Q: Which surface of the target does the binder cover?

A: The target is a Flavobacteriaceae glycerophosphoryl diester phosphodiesterase, possibly a single domain of it. The binder, a nanobody, lays its CDR3 loop along a strand and over the hydrophobic side chains of nearby helices. All structures and outcomes here are computed, and none comes from measurement.

Q: These are the sequences, with the nanobody numbered sequentially.

Target: MNQLDFKPQIYGANFKLIENKTTVDSLRDLNIKLIPWTVNNEEDIKRMIELQVDGIITDYPERVLNLLD

Starting binder: QVQLQESGGGLVQAGGSLRLSCAASGSIAGINFMGWYRQAPGKEREFVAGIYRDGSTDYADSVKGRFTISRDNAKNTVYLQMNSLKPEDTAVYYCAVADGYLVLLRTGTVELVDYWGQGTQVTVSS

Predicted starting complex, target first:
Amino acid sequence: MNQLDFKPQIYGANFKLIENKTTVDSLRDLNIKLIPWTVNNEEDIKRMIELQVDGIITDYPERVLNLLD
Amino acid sequence: QVQLQESGGGLVQAGGSLRLSCAASGSIAGINFMGWYRQAPGKEREFVAGIYRDGSTDYADSVKGRFTISRDNAKNTVYLQMNSLKPEDTAVYYCAVADGYLVLLRTGTVELVDYWGQGTQVTVSS
Repeated sequence: MNQLDFKPQIYGANFKLIENKTTVDSLRDLNIKLIPWTVNNEEDIKRMIELQVDGIITDYPERVLNLLD
Repeated sequence: QVQLQESGGGLVQAGGSLRLSCAASGSIAGINFMGWYRQAPGKEREFVAGIYRDGSTDYADSVKGRFTISRDNAKNTVYLQMNSLKPEDTAVYYCAVADGYLVLLRTGTVELVDYWGQGTQVTVSS
């Protein structure tokens, strides 16, 4: 059984293209989950959290978890 | 995204050799891990061998000394050289790649971002 079947209906976008909350809210209203990639810098991670994206693809998950609280 | 193309499987007599290849397509600068898993009929999928970005390798005890994993960084391709094959090595072999982590912000859940090949059959006859 090939686990590629889990490939997300959720598409990552380069995080630099996500400029404001209105864009995020518009995608959410369309049932599109927004998961930017690859967000490694703590300042960028903080900005994505503030914009309330659905998830973050990162090499450093501990940085994301720390900034959530 | 990462797409994986596996090749090299087939039928071989016990004691023989096969070499599996798995090519990752695209510019794969972020891949932390490439490796092989296998699943025999009626059994759970099991780890076979892996190679990390730093070049370190890991092997299942059942294949140590017989299988060698290697990577061609220029081609983003991993190879599994399988020597001294035994009937118990018969399985579908899957290439896998790990490419960072997904952190879901609502729950704090952390998931490995991995990609899997379609699998290639290896059959070792006695």

Round one changes CDR3 with D99→W and L105→N. D99 grazes target I57, while L105 lies against I49, V53, D54, G55, I56 and L68 and bonds backbone to backbone with D54. Is this a downgrade?

A: Yes, a large predicted downgrade, with no reliable pose. Polar asparagine may suit that greasy patch poorly, but the tryptophan could also be responsible.

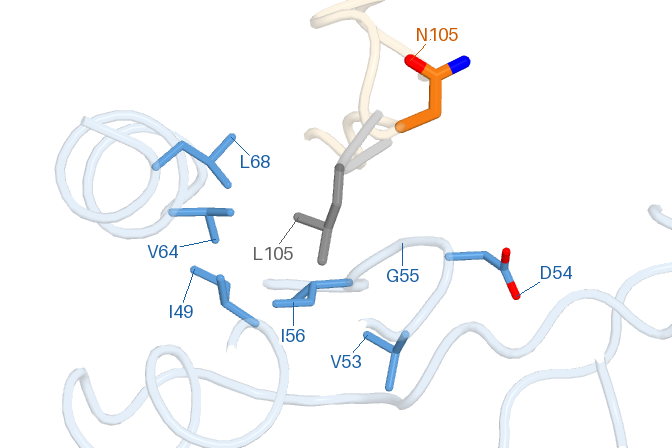
L105→N, laid onto the earlier pose near I49, V53, I56 and L68, with the old side chain gray, the new one orange and target residues blue. In every panel, a dashed line is a polar contact in that particular model; the discussion ignores those that don't recur across predictions.

Q: Round two makes G108→R and D114→E, both in CDR3. G108 brushes target L65, and D114 has no steady partner. Where does the variant land?

A: Above the start in the predictions, so both changes carry forward into the running best. R108 rests on target L68, hydrogen-bonds to its backbone and forms a salt bridge with D69. E114 only skims N2 and D5, while binder R53 gains a salt bridge with target D59. Arginine plausibly suits the target's acidic end, though neither change is tested alone.

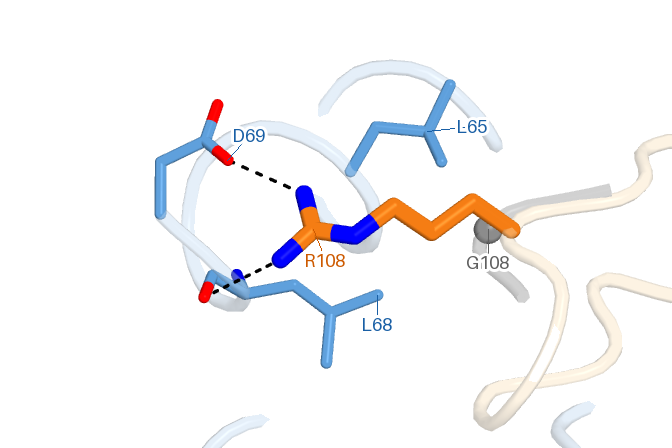
G108→R beside target L65, L68 and D69.

Q: Round three makes R53→K in CDR2, at the residue paired with target D59. What should that do to binding strength?

A: Probably nothing, so the running best stays. The lysine finds no lasting contact, suggesting that this salt bridge contributes little.

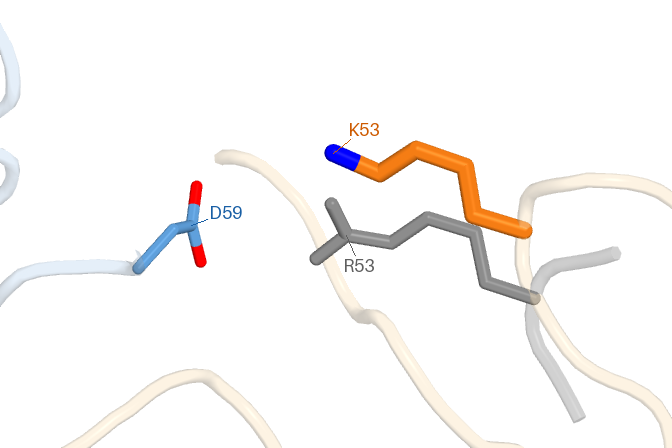
R53→K near target D59.

Q: Round four combines A29→Y in CDR1 with L102→F in CDR3. A29 touches target T38, and L102 sits against F6, I35 and I57. What is the consequence for engagement?

A: Probably far weaker engagement, and the pair is dropped. No dependable pose emerges. Both replacements are bulkier, so either might crowd the interface.

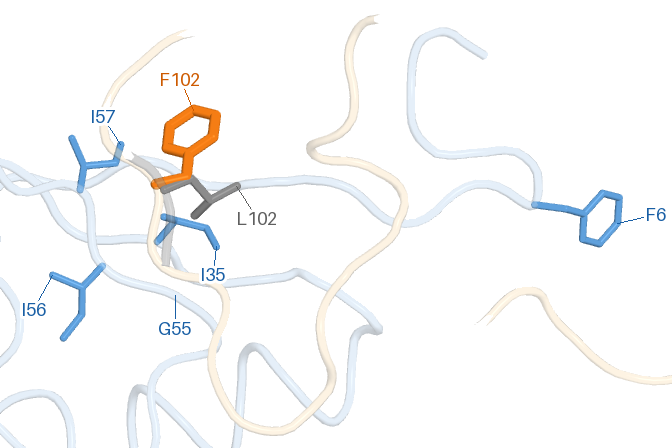
L102→F among target F6, I35 and I57.

Q: Round five tries L105→Y. The leucine contacts target I49, V53, D54, I56 and L68, with a backbone bond to D54. Should this count as a downgrade?

A: Yes, a predicted downgrade. Tyrosine additionally reaches G55 and V64, but the backbone bond disappears and the pose shifts. Binder R53 loses its salt bridge, R108 its hydrogen bond and V110 its contact with target L65. The ring seems to fit only by displacing the loop.

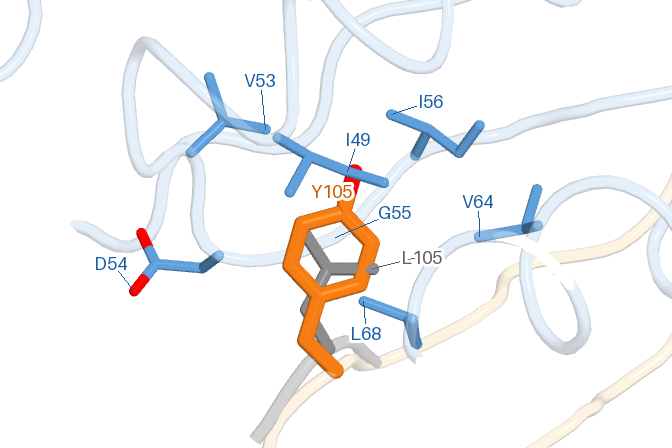
L105→Y against target I49, V53, I56, V64 and L68.

Q: Round six makes L102→F alone, again replacing the leucine on target F6, I35 and I57. Where does it land?

A: Far below the running best in the predictions, without a credible pose. This change is enough to account for round four. Phenylalanine keeps the hydrophobicity, so shape probably matters here.

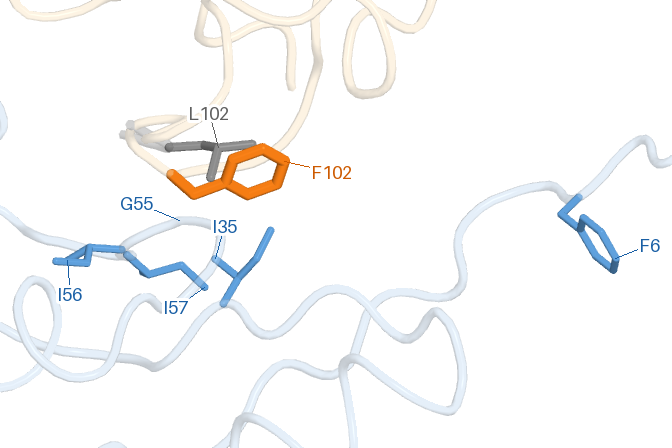
L102→F beside target F6, I35 and I57.

Q: Round seven is Y101→R in CDR3. The tyrosine leans on target P61 and shares a backbone hydrogen bond with T58. What would you expect for binding strength?

A: It probably weakens greatly, and no pose is trustworthy. Despite the acidic target D59 nearby, a flexible cation seems a poor substitute for a ring against proline.

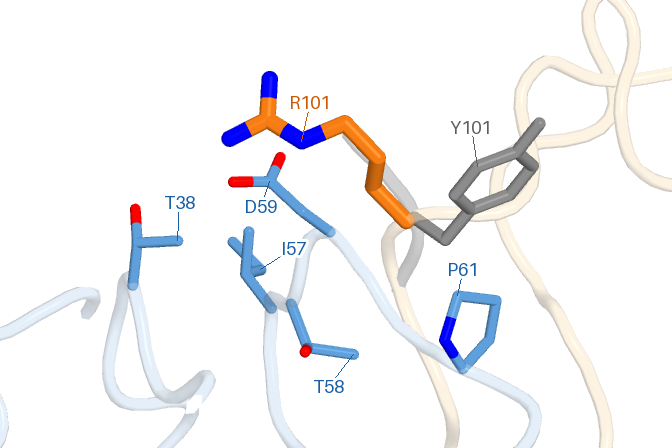
Y101→R near target T58, D59 and P61.

Q: Round eight makes N32→D in CDR1, where the asparagine just reaches target D59. How does engagement respond?

A: Probably no change, and the variant is not kept. D32 has no steady contact, binder D99 comes close to the like-charged target D59, and R53 loses its salt bridge. Again, that bridge looks dispensable.

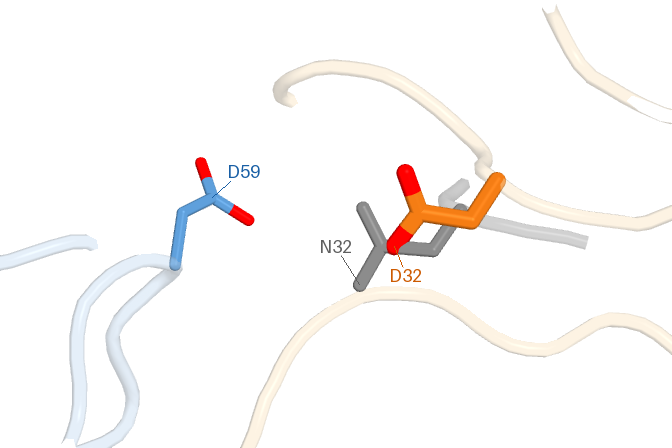
N32→D near target D59.

Q: Round nine tries Y101→Q, at the tyrosine that touches target P61 and bonds to T58. Is it a downgrade from the running best?

A: Yes, a predicted downgrade, milder than with arginine, though the pose is again uncertain. Glutamine is neutral, so the missing ring is a likelier shared cause than charge.

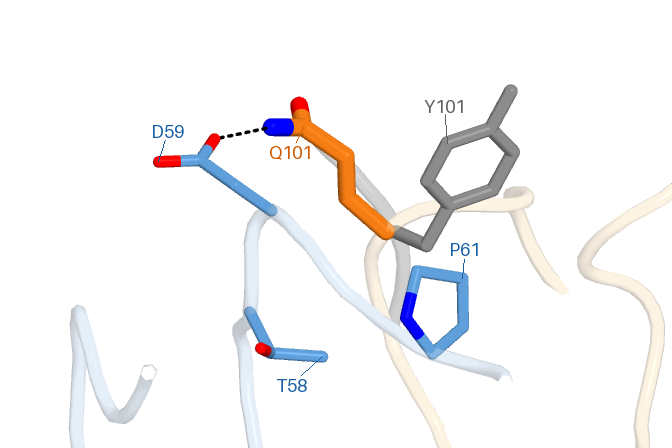
Y101→Q beside target T58, D59 and P61.

Q: Round ten is L102→G, removing the side chain that meets target F6, I35 and I57. Where does this land?

A: Far below the running best, by prediction, with no settled pose. Glycine presumably leaves the patch uncovered and loosens the loop. Together with phenylalanine, it suggests a need for a medium-sized hydrophobe.

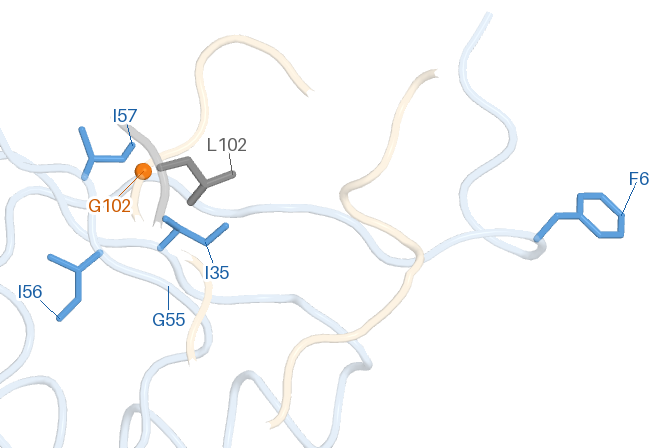
L102→G near target F6, I35 and I57.

Q: Round eleven makes G100→P in CDR3. The glycine lightly touches target T58 and D59. What should happen to binding strength?

A: It probably strengthens, and this becomes the running best. Proline only grazes target P61, but the pose shifts. Binder N32 and R53 settle on target L65, and Y101 on D59. R53 loses its salt bridge, R108 its hydrogen bond and L105 its contact with target I49. Proline may help by stiffening the loop just before the stretch that pairs with the target.

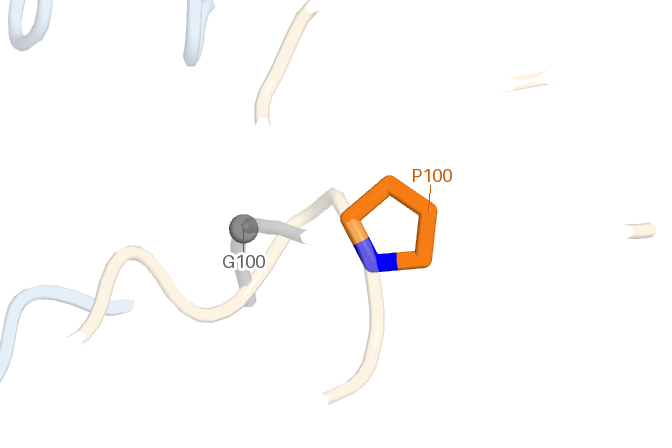
G100→P, with the old binder laid onto the new pose and no target residue close enough to draw.

Q: Round twelve pairs R106→Q with L112→I in CDR3. R106 lies against target R28, despite their like charges, and has a backbone bond with D54. L112 rests on I10. What do you predict for engagement?

A: Probably much weaker engagement. Q106 merely brushes D54, I112 loses I10, and the pose moves, undoing the previous round's new contacts while making others. Any relief of charge repulsion is apparently outweighed, though the blame cannot be assigned to one change.

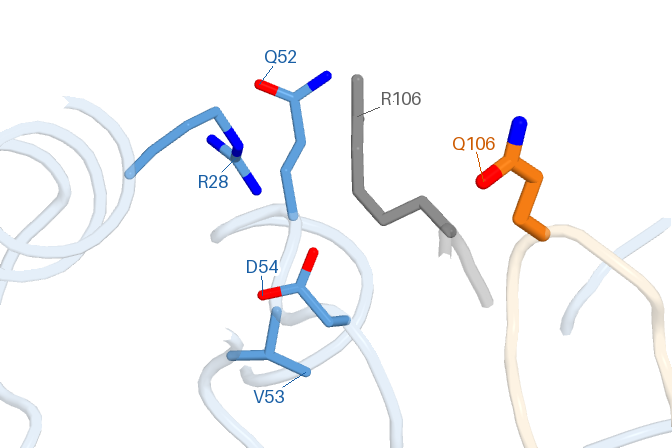
R106→Q near target R28, Q52, V53 and D54.

Q: Round thirteen is I31→F in CDR1, where isoleucine has only slight contact with target L65. Is that a downgrade?

A: Yes, a large one in the predictions. F31 makes no steady contact, and neighboring N32 loses target L65. Those small losses hardly explain the drop, so I31 may support the binder's own loops.

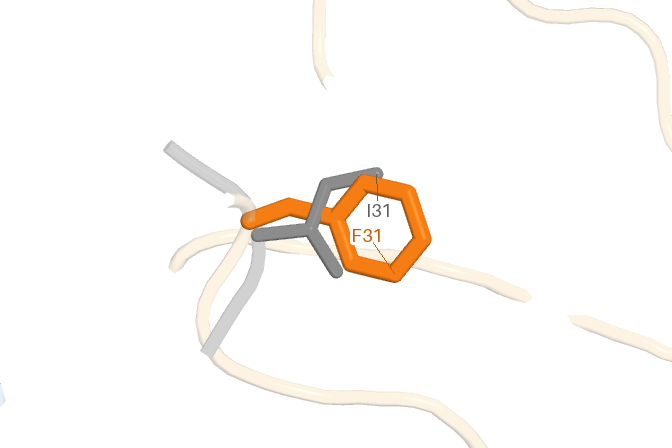
I31→F, with the old binder laid onto the new pose and no target residue near enough to show.

Q: Round fourteen combines I31→V with L104→A in CDR3. I31 skims target L65, and L104 skims D54 and G55. Where does the variant land?

A: It is predicted far below the running best. V31 loses its contact, A104 keeps the same light ones, and binder L112 gains target I35. The contacts do not explain this, and either smaller side chain might weaken packing within the binder.

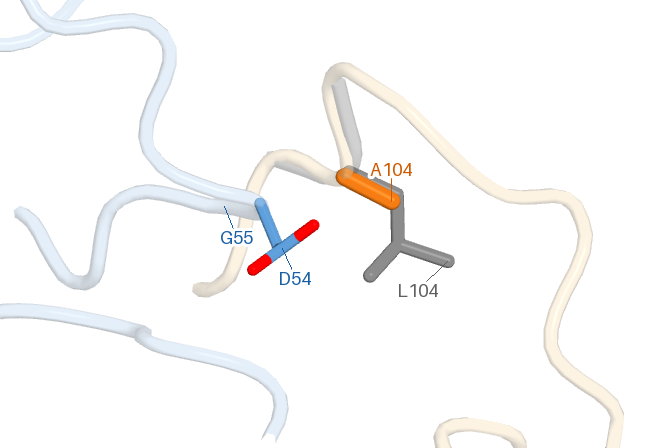
L104→A beside target D54 and G55.

Q: Round fifteen makes L102→W and V103→L in CDR3. L102 covers target I35 and I57. V103 meets P61 and V64, and its backbone bonds to I56. What should this do to binding strength?

A: Probably weaken it sharply, leaving no reliable pose. Trouble from tryptophan would fit the phenylalanine result, but leucine at 103 is never tested separately.

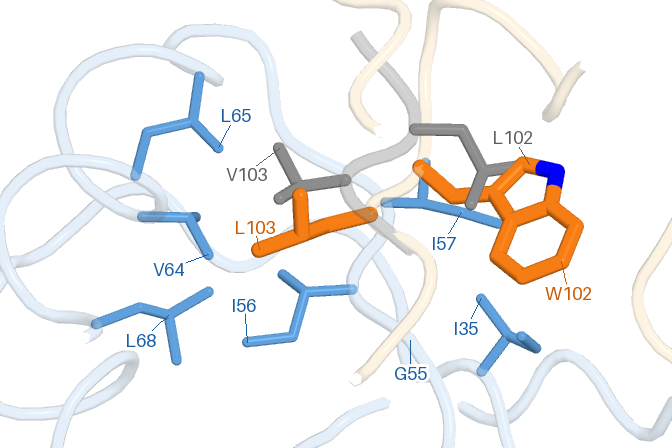
L102→W and V103→L among target I35, I56, I57 and V64.

Q: Round sixteen tries L105→P. The leucine now contacts target V53, D54, I56 and L68, retaining its backbone bond with D54. What follows for engagement?

A: Probably far weaker engagement, with no convincing pose. Proline has no backbone NH to donate and less reach than leucine, so it may spoil both pairing and packing.

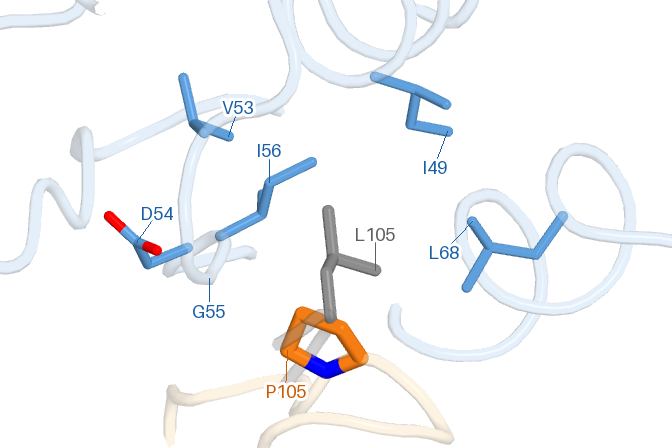
L105→P near target V53, D54, I56 and L68.

Q: Round seventeen joins R53→M with Y101→L. R53 rests on target L65, while Y101 touches D59 and P61 and bonds to the T58 backbone. Should we consider this a downgrade?

A: Yes, a severe predicted downgrade, and the pose is unresolved. This agrees with the earlier losses of the ring at 101, although methionine may contribute.

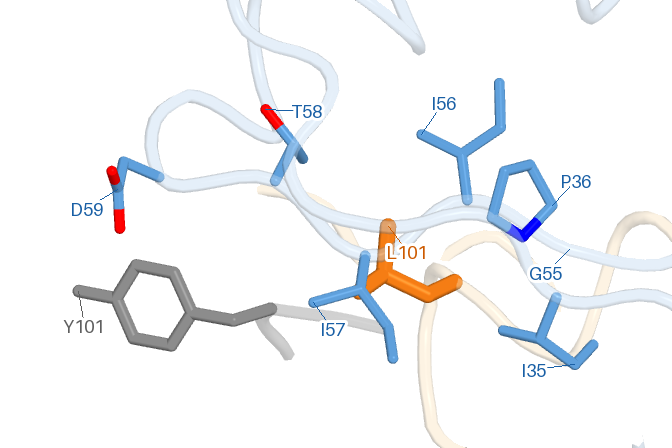
Y101→L, laid onto the earlier pose near target I57, T58 and D59.

Q: Round eighteen makes R53→K and L104→F. R53 lies on target L65, and L104 grazes D54 and G55. Where does this land?

A: Far above the running best in the predictions, so both changes are kept. K53 has no steady partner, and F104 still only grazes D54 and G55. Binder Y52 and V103 gain target L65, and Y101 gains packing against T58. Meanwhile N32 loses L65, Y101 loses P61 and L102 loses I35.

Phenylalanine may brace the loop, though its target contacts offer no explanation. Lysine was neutral in round three, but that was before P100 shifted the pose, so neither change earns sole credit.

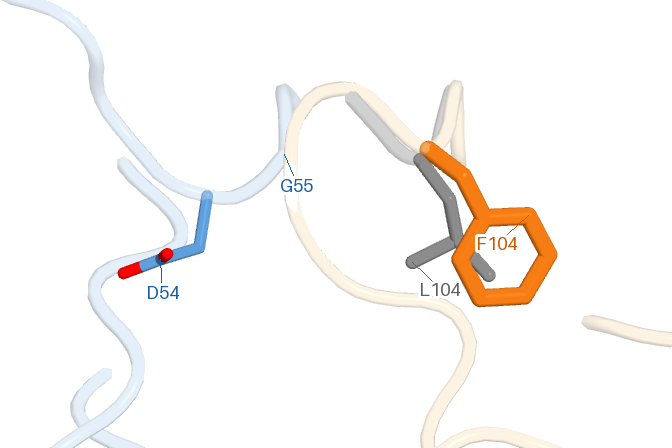
L104→F beside target D54 and G55.

Q: Which design is best overall?

A: The one from round eighteen, carrying R53→K, G100→P, L104→F, G108→R and D114→E. Its modelled interface is confident, and it is predicted to be far better than the start.

Final binder: QVQLQESGGGLVQAGGSLRLSCAASGSIAGINFMGWYRQAPGKEREFVAGIYKDGSTDYADSVKGRFTISRDNAKNTVYLQMNSLKPEDTAVYYCAVADPYLVFLRTRTVELVEYWGQGTQVTVSS

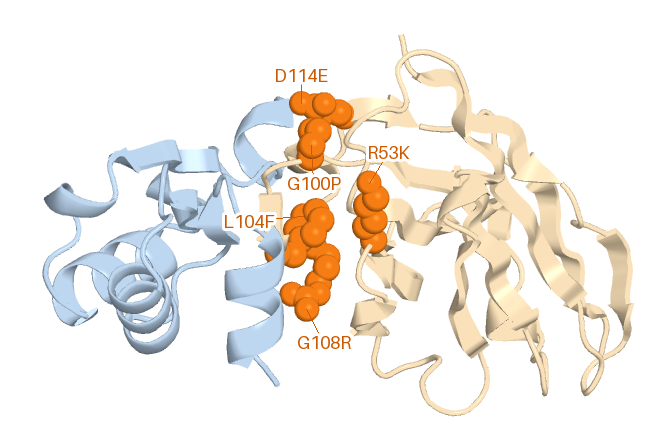
The whole final complex, with the target pale blue, the binder pale orange and side chains that differ from the start as orange spheres.

Q: What does this target want from a binder?

A: The predictions favor a CDR3 that pairs with the target's backbone, through Y101 at T58, V103 at I56, and L105, R106 and T107 at D54. The side chains they favor are tyrosine at 101, leucine at 102 against target I57, and leucine at 105 against I56 and L68. Binder V103 covers target P61, V64 and L65, with Y52 and S56 also on L65. At the edge, binder E111 forms a salt bridge with target K7, and L112 rests on I10.

They also favor proline at binder position 100 and, as pairs, R108 with E114 and K53 with F104. A salt bridge to target D59 appears optional. They disfavor flexible polar residues at 101, aromatics or glycine at 102, tyrosine or proline at 105, phenylalanine at 31, and Q106 combined with I112.